Mutating a nanobody against a bacterial type II secretion system protein E domain-containing protein

Target sequence: MDIDEFVALSVKHNASDLHLCTGQRPMLRIDGELRGVAEAESVAPAQMATWCEALLTQEQRQQLQQNGQLDLALALAGGIRLRANFFLQNGGLSVALRRIASACPTLAELGTPEIVPAL

Starting nanobody, numbered sequentially along the chain: QVQLQESGGGLVQAGDSLRLSCTTSGSTFSFFTMGWFRQAPGEEREFGASIDPDGSTNYADSVKGRFTISRDNAKNTVYLQMNSLKAEDTAVYYCAANLWNRGRGASGYTYWGQGTQVTVSS

The two are predicted to dock like this:
Amino acid sequence: MDIDEFVALSVKHNASDLHLCTGQRPMLRIDGELRGVAEAESVAPAQMATWCEALLTQEQRQQLQQNGQLDLALALAGGIRLRANFFLQNGGLSVALRRIASACPTLAELGTPEIVPAL
Amino acid sequence: QVQLQESGGGLVQAGDSLRLSCTTSGSTFSFFTMGWFRQAPGEEREFGASIDPDGSTNYADSVKGRFTISRDNAKNTVYLQMNSLKAEDTAVYYCAANLWNRGRGASGYTYWGQGTQVTVSS
């Protein structure tokens, strides 16, 4: 299963998060609950490398290697937006993809700032 | 793994109609943008039409009004209805798929079929 298929599956199930971690089964967070993707195997290092090449430019891959992490926004067709955080840890590379709101709330709607999104 | 297979190409006369089909694999087809591109001999691959997950369509000016893209998500199939065909529509037609918002050019599409030949004789 390609990374695009995992991402599409996360949208299909209205997941808030998709976790792809080297050495672990792909996981979705649905209604606050983590669930494994059915019939998906643990992510191999070679597969994660292929997914990074699909999502990142060469410059971004170099940045990830130098800094140990990379944070960026991605957009699906049809306007759905994701926040992707790549990070190196023991056991290899991981990526977390979080669904983000399609419109920014106003200051009145927020009340006080709770979280400032990374740029 | 996403795989695309075109069908329905052939030889027709100018003024005729032809419907192309493209079947896809996998359970997530409905979340992809589907596109039809074409390539005449000696030319670069050219955008023809696309249909987004929400059903919104986009057409190149050269085919607008004559071609209609549609999709049947239950059958994992996208169609290109080509009416009022002209000799200049002769090309290999490719089905393509993409999940990401990367523009409408060929470089924005990740998955490609093998192509089906359409030949329009005058």

All structures and binding outcomes here are computational predictions, untested by experiment.

Step 1. T28V+F32W+P53G is expected to reduce affinity sharply. In the starting nanobody, our template, T28 of CDR1 rests against A8 and L9 on a target helix, F32 meets target D4, and P53 of CDR2 touches target A77. The variant cannot be placed reliably on the target. A bulkier ring at 32 or a floppier backbone at 53 could be responsible, but the mutations cannot be judged separately. The template stays.

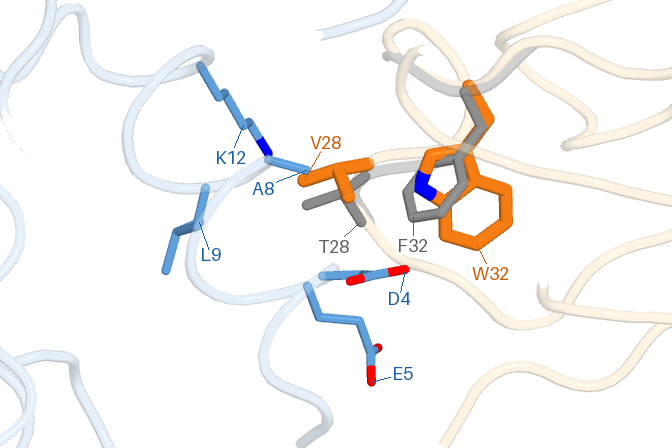
T28V and F32W overlaid on the template's pose near target D4, A8 and L9, with old side chains gray, new ones orange and target residues blue. Each close-up shows one of several predicted models, with close polar atoms joined by dashes; the text counts only contacts that most of the models share.

Step 2. For S27G+F31Y+F32L, all in CDR1, the predicted effect is strongly negative. Template S27 only grazes target K12, while F31 lies across target A8, V11 and K12, and F32 against D4. No dependable binding mode emerges for the variant, so there are no new contacts to show which change matters. We discard the set.

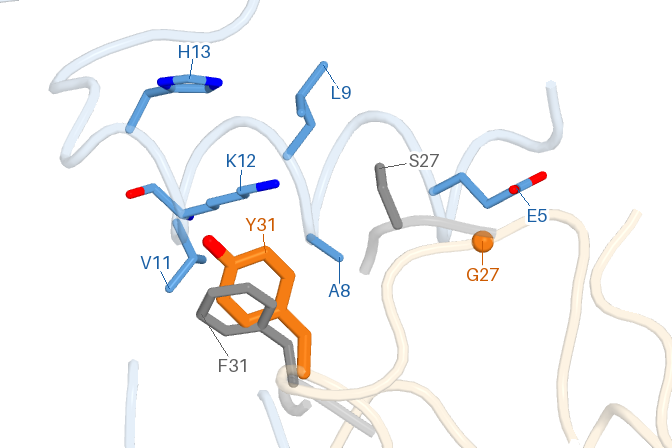
F31Y and S27G superimposed on the template's pose, near target A8, V11 and K12.

Step 3. F32L alone brings a large predicted loss and is rejected. The phenylalanine sits against target D4, and with leucine the complex has no well-defined arrangement. That modest contact hardly explains so large an effect, so the ring may also support the nanobody's loops. This mutation could account for step 2 by itself, which leaves its companions there unjudged.

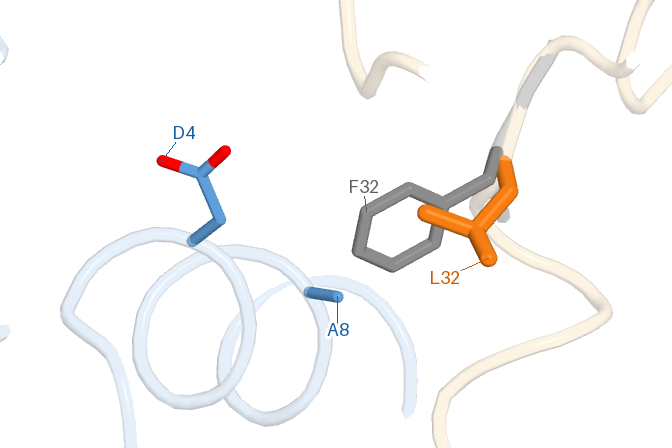
F32L overlaid on the template's pose, beside target D4 and A8.

Step 4. N101W is predicted to diminish binding severely. In CDR3, N101 nestles against A75 on a target strand, and their backbones share a hydrogen bond. With tryptophan, the nanobody's position becomes uncertain. Backbone pairing requires a close approach, which a large double ring plausibly obstructs. The template keeps N101.

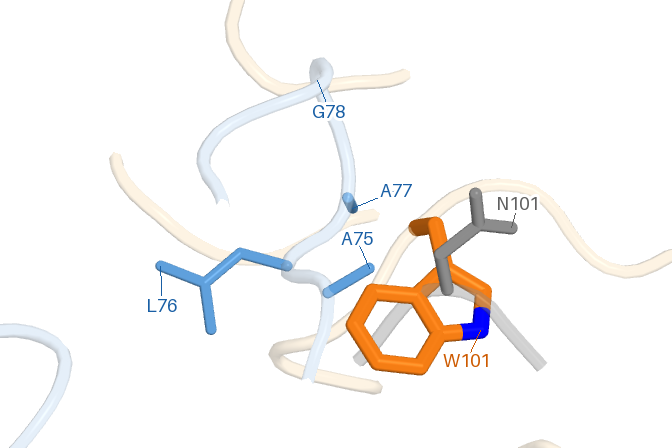
N101W superimposed on the template's pose, alongside target A75, L76 and A77.

Step 5. L99Y is predicted to be very harmful. L99, also in CDR3, fits against target D4, V7 and L76, between helix and strand, while its backbone hydrogen-bonds to that of target A77. The tyrosine variant finds no convincing fit. A branched aliphatic side chain suits this largely nonpolar spot, and a longer, rigid ring with a polar tip probably does not. Leucine stays.

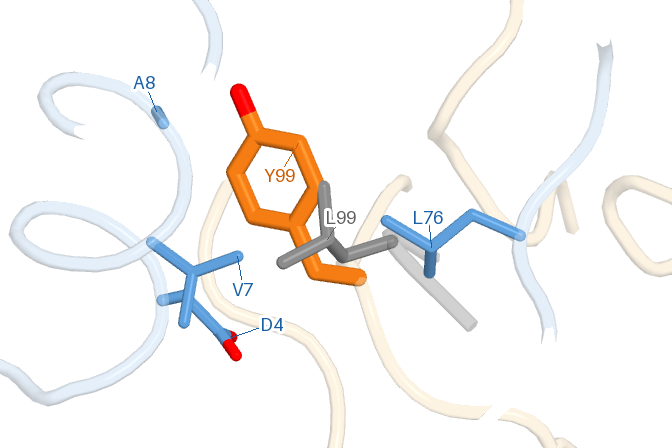
L99Y with target D4, V7, A8 and L76.

Step 6. With P53Y, a steep drop in affinity is expected. The compact proline touches A77 in a target loop, whereas the variant yields no trustworthy complex. As in step 1, replacing this proline accompanies a predicted loss. Its ring may hold CDR2 in shape, and tyrosine may also be too large for the space. The template is unchanged.

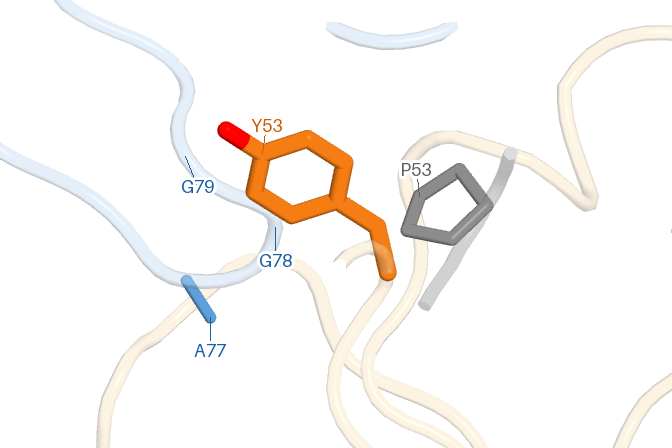
P53Y beside target A77, G78 and G79.

Step 7. Y111W gives a predicted loss. Y111 of CDR3 leans on target D2 and D4 and hydrogen-bonds to both, while tryptophan makes no lasting contact. The nanobody also shifts, and its R102 loses a hydrogen bond to the backbone of target A54. Tyrosine's hydroxyl is a good partner for carboxylates, and tryptophan's ring NH apparently cannot stand in for it. We retain Y111.

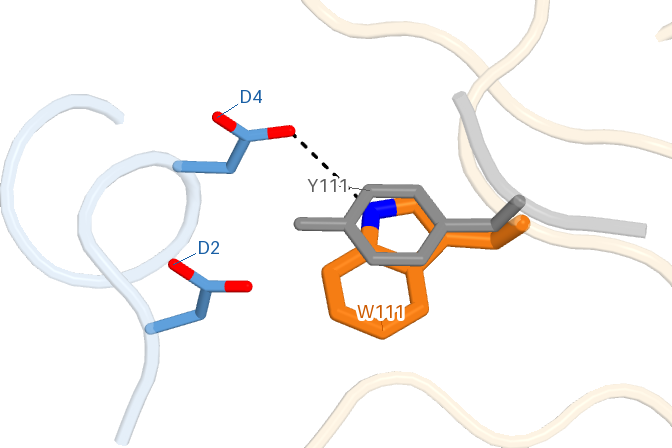
Y111W next to target D2 and D4.

Step 8. S27E+F31Q+N101Y is expected to reduce affinity greatly. It places an acid where S27 skims target K12, removes the ring covering target A8, V11 and K12, and puts a ring beside target A75. The modelled placement is unreliable. Bulk at 101 is a suspect after step 4, though lost packing at 31 could matter too. None of these is kept.

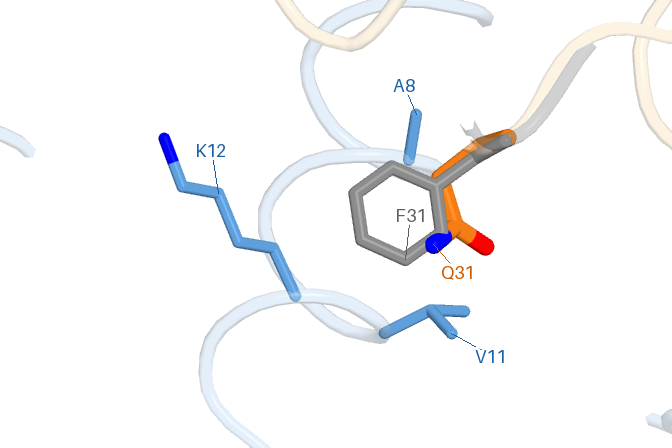
F31Q overlaid on the template's pose, facing target A8, V11 and K12.

Step 9. F31Y on its own is predicted to boost binding. Tyrosine covers the same target residues as phenylalanine, A8, V11 and K12, so the contacts do not explain the gain. Perhaps the hydroxyl suits the polar edge of this patch while the ring preserves the packing. The same mutation was part of step 2, showing how a combination can hide a useful change. This variant becomes the template.

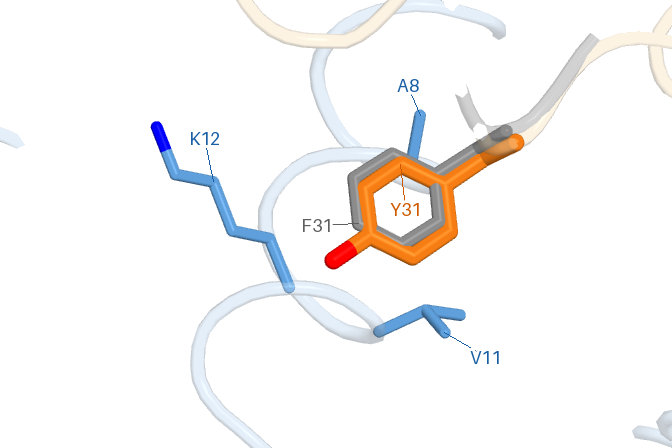
F31Y against target A8, V11 and K12.

Step 10. N98F+W100Y+R102Y, all in CDR3, has a strongly negative predicted effect. Template N98 just brushes target A77, and R102 bonds to the backbone of target A54. W100 reaches into a hydrophobic pocket formed by target V7, L55, L74, L76 and L82, and also touches and hydrogen-bonds to D4. The variant settles into no clear position. Putting a hydroxyl among leucines may be costly, but any of these mutations could contribute, and all are dropped.

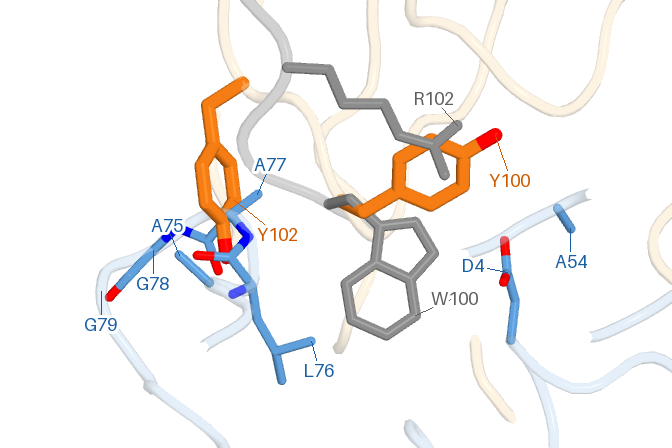
W100Y and R102Y superimposed on the template's pose, near target D4, A54 and L76.

Step 11. W100F is predicted to diminish binding substantially. Phenylalanine still meets target D4, V7, L55, L74 and L76, but no longer reaches L82 and has no ring NH to donate to D4. Nanobody N101 gains a hydrogen bond to the backbone of target L76, which seemingly does not compensate. In this template, the smaller ring appears to fill the pocket less well, and W100 stays.

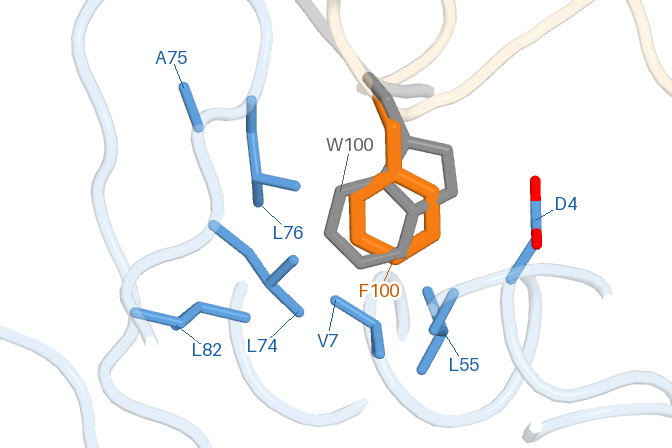
W100F among target D4, V7, L55, L74, L76 and L82.

Step 12. N98L produces a large predicted loss. Like asparagine, leucine makes only glancing contact with target A77, and the differences lie elsewhere. Nanobody F32 and W100 both stop packing against target D4, although S27 gains a hydrogen bond to target K12. This suggests that position 98 helps arrange the surrounding loops and that a nonpolar side chain disturbs them. We keep the template.

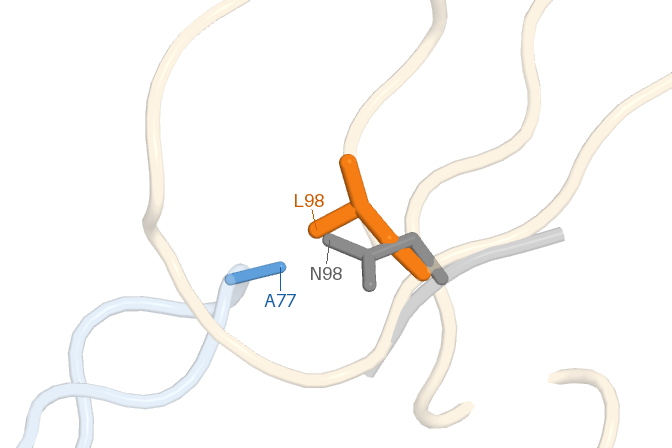
N98L near target A77.

Step 13. T28F+T33R+W100F is expected to enhance affinity. In CDR1, T28 touches only target A8 in the current template, whereas F28 spreads over target M1, E5, A8 and L9. R33 lies against target A77, which threonine merely grazed. F100 contacts target L55, L74 and L76, giving up tryptophan's contacts with V7 and L82 and its packing and hydrogen bond with D4. Since W100F alone was unfavorable, the broader CDR1 contacts plausibly offset it or change how the ring sits, but neither T28F nor T33R can be credited individually. All three enter the template.

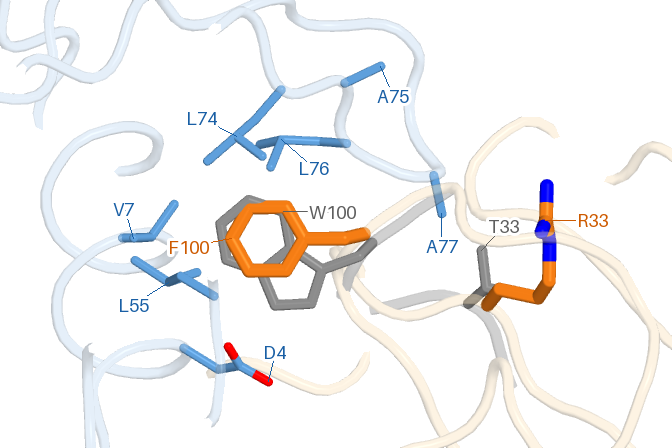
W100F and T33R with target L55, L74, L76 and A77.

Step 14. S30R+N101D+R104S is predicted to be harmless, with no clear benefit. Positions 30 in CDR1 and 104 in CDR3 have no persistent target contact before or after. D101 reproduces asparagine's packing and backbone hydrogen bond with target A75. Unchanged contacts fit the neutral result, and the template stays as it is.

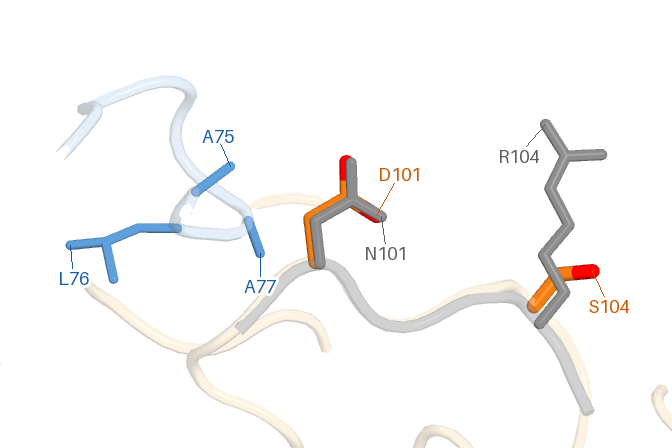
N101D and R104S, with target A75, L76 and A77.

Step 15. N101D alone leaves predicted affinity essentially unchanged. Aspartate is close to asparagine in size and again keeps the packing and backbone bond with target A75. Set against the aromatic variants of steps 4 and 8, this suggests that size matters more here than a negative charge. With nothing gained, N101 remains.

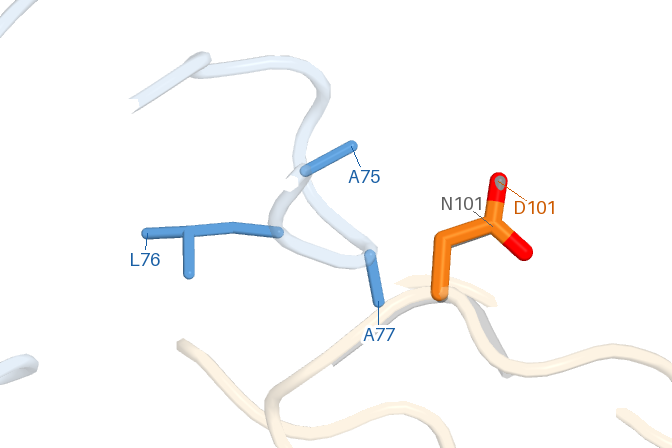
N101D alongside target A75, L76 and A77.

Step 16. N98Q yields a predicted gain. Glutamine touches target A77 as lightly as asparagine does, and nanobody F28 loses contact with target M1, so the contacts offer no explanation. Glutamine preserves the amide that leucine and phenylalanine lack, and its extra reach may support the loops better. The mutation is carried forward.

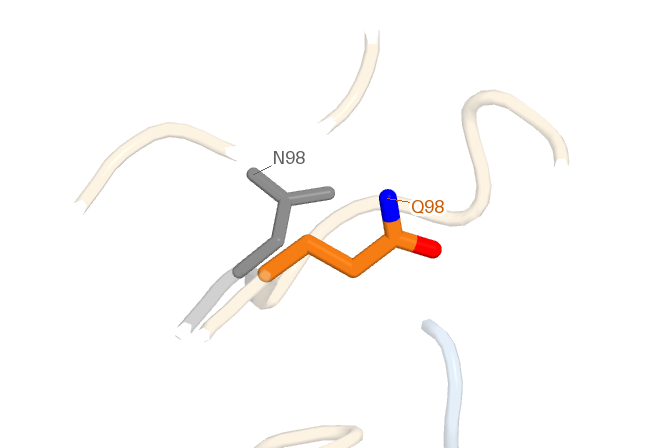
N98Q, with no target residue near enough to be drawn.

The best design overall carries T28F+F31Y+T33R+N98Q+W100F and is expected to bind much more strongly than the starting nanobody, with a confidently modelled interface.

Final sequence: QVQLQESGGGLVQAGDSLRLSCTTSGSFFSYFRMGWFRQAPGEEREFGASIDPDGSTNYADSVKGRFTISRDNAKNTVYLQMNSLKAEDTAVYYCAAQLFNRGRGASGYTYWGQGTQVTVSS

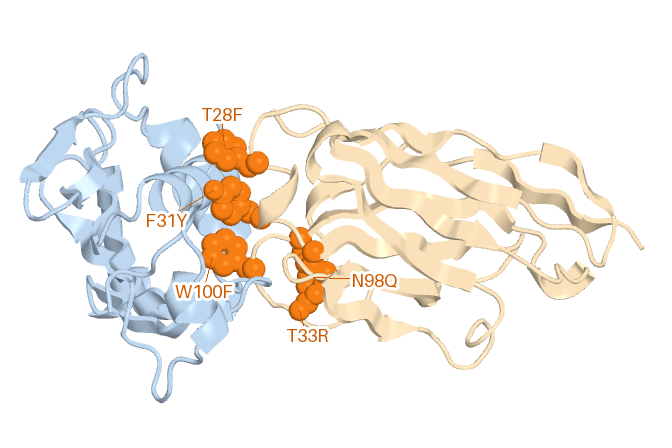
The final complex, with the target pale blue, the nanobody pale orange and side chains that differ from the start as orange spheres.

For this target, the predictions favor a hydrophobic CDR3 core held by backbone hydrogen bonds. Leucine at nanobody position 99 fits against target V7 and L76 and pairs with the backbone of A77. Position 100 suits a large, hydrophobic aromatic: in the final model, phenylalanine meets target D4, V7, L55, L74 and L76, but it is favored only in the company of F28 and R33, and tryptophan is preferred without them. A compact asparagine or aspartate at 101 preserves the pairing with target A75.

Around that core, the predictions favor aromatic cover for the target helix, with nanobody F28 on E5, A8 and L9, and Y31 on A8, V11 and K12. Nanobody R33 and P53 flank target A77, R102 bonds to the backbone of target A54, and Y111 supplies a hydroxyl for target D2 and D4. Position 98 does best with a polar amide, particularly glutamine, and 32 with its original phenylalanine, although neither makes substantial target contact in the final model. The changes to avoid, by these predictions, are bulky rings at 53, 99 and 101, leucine at 32 or 98, and tryptophan at 111.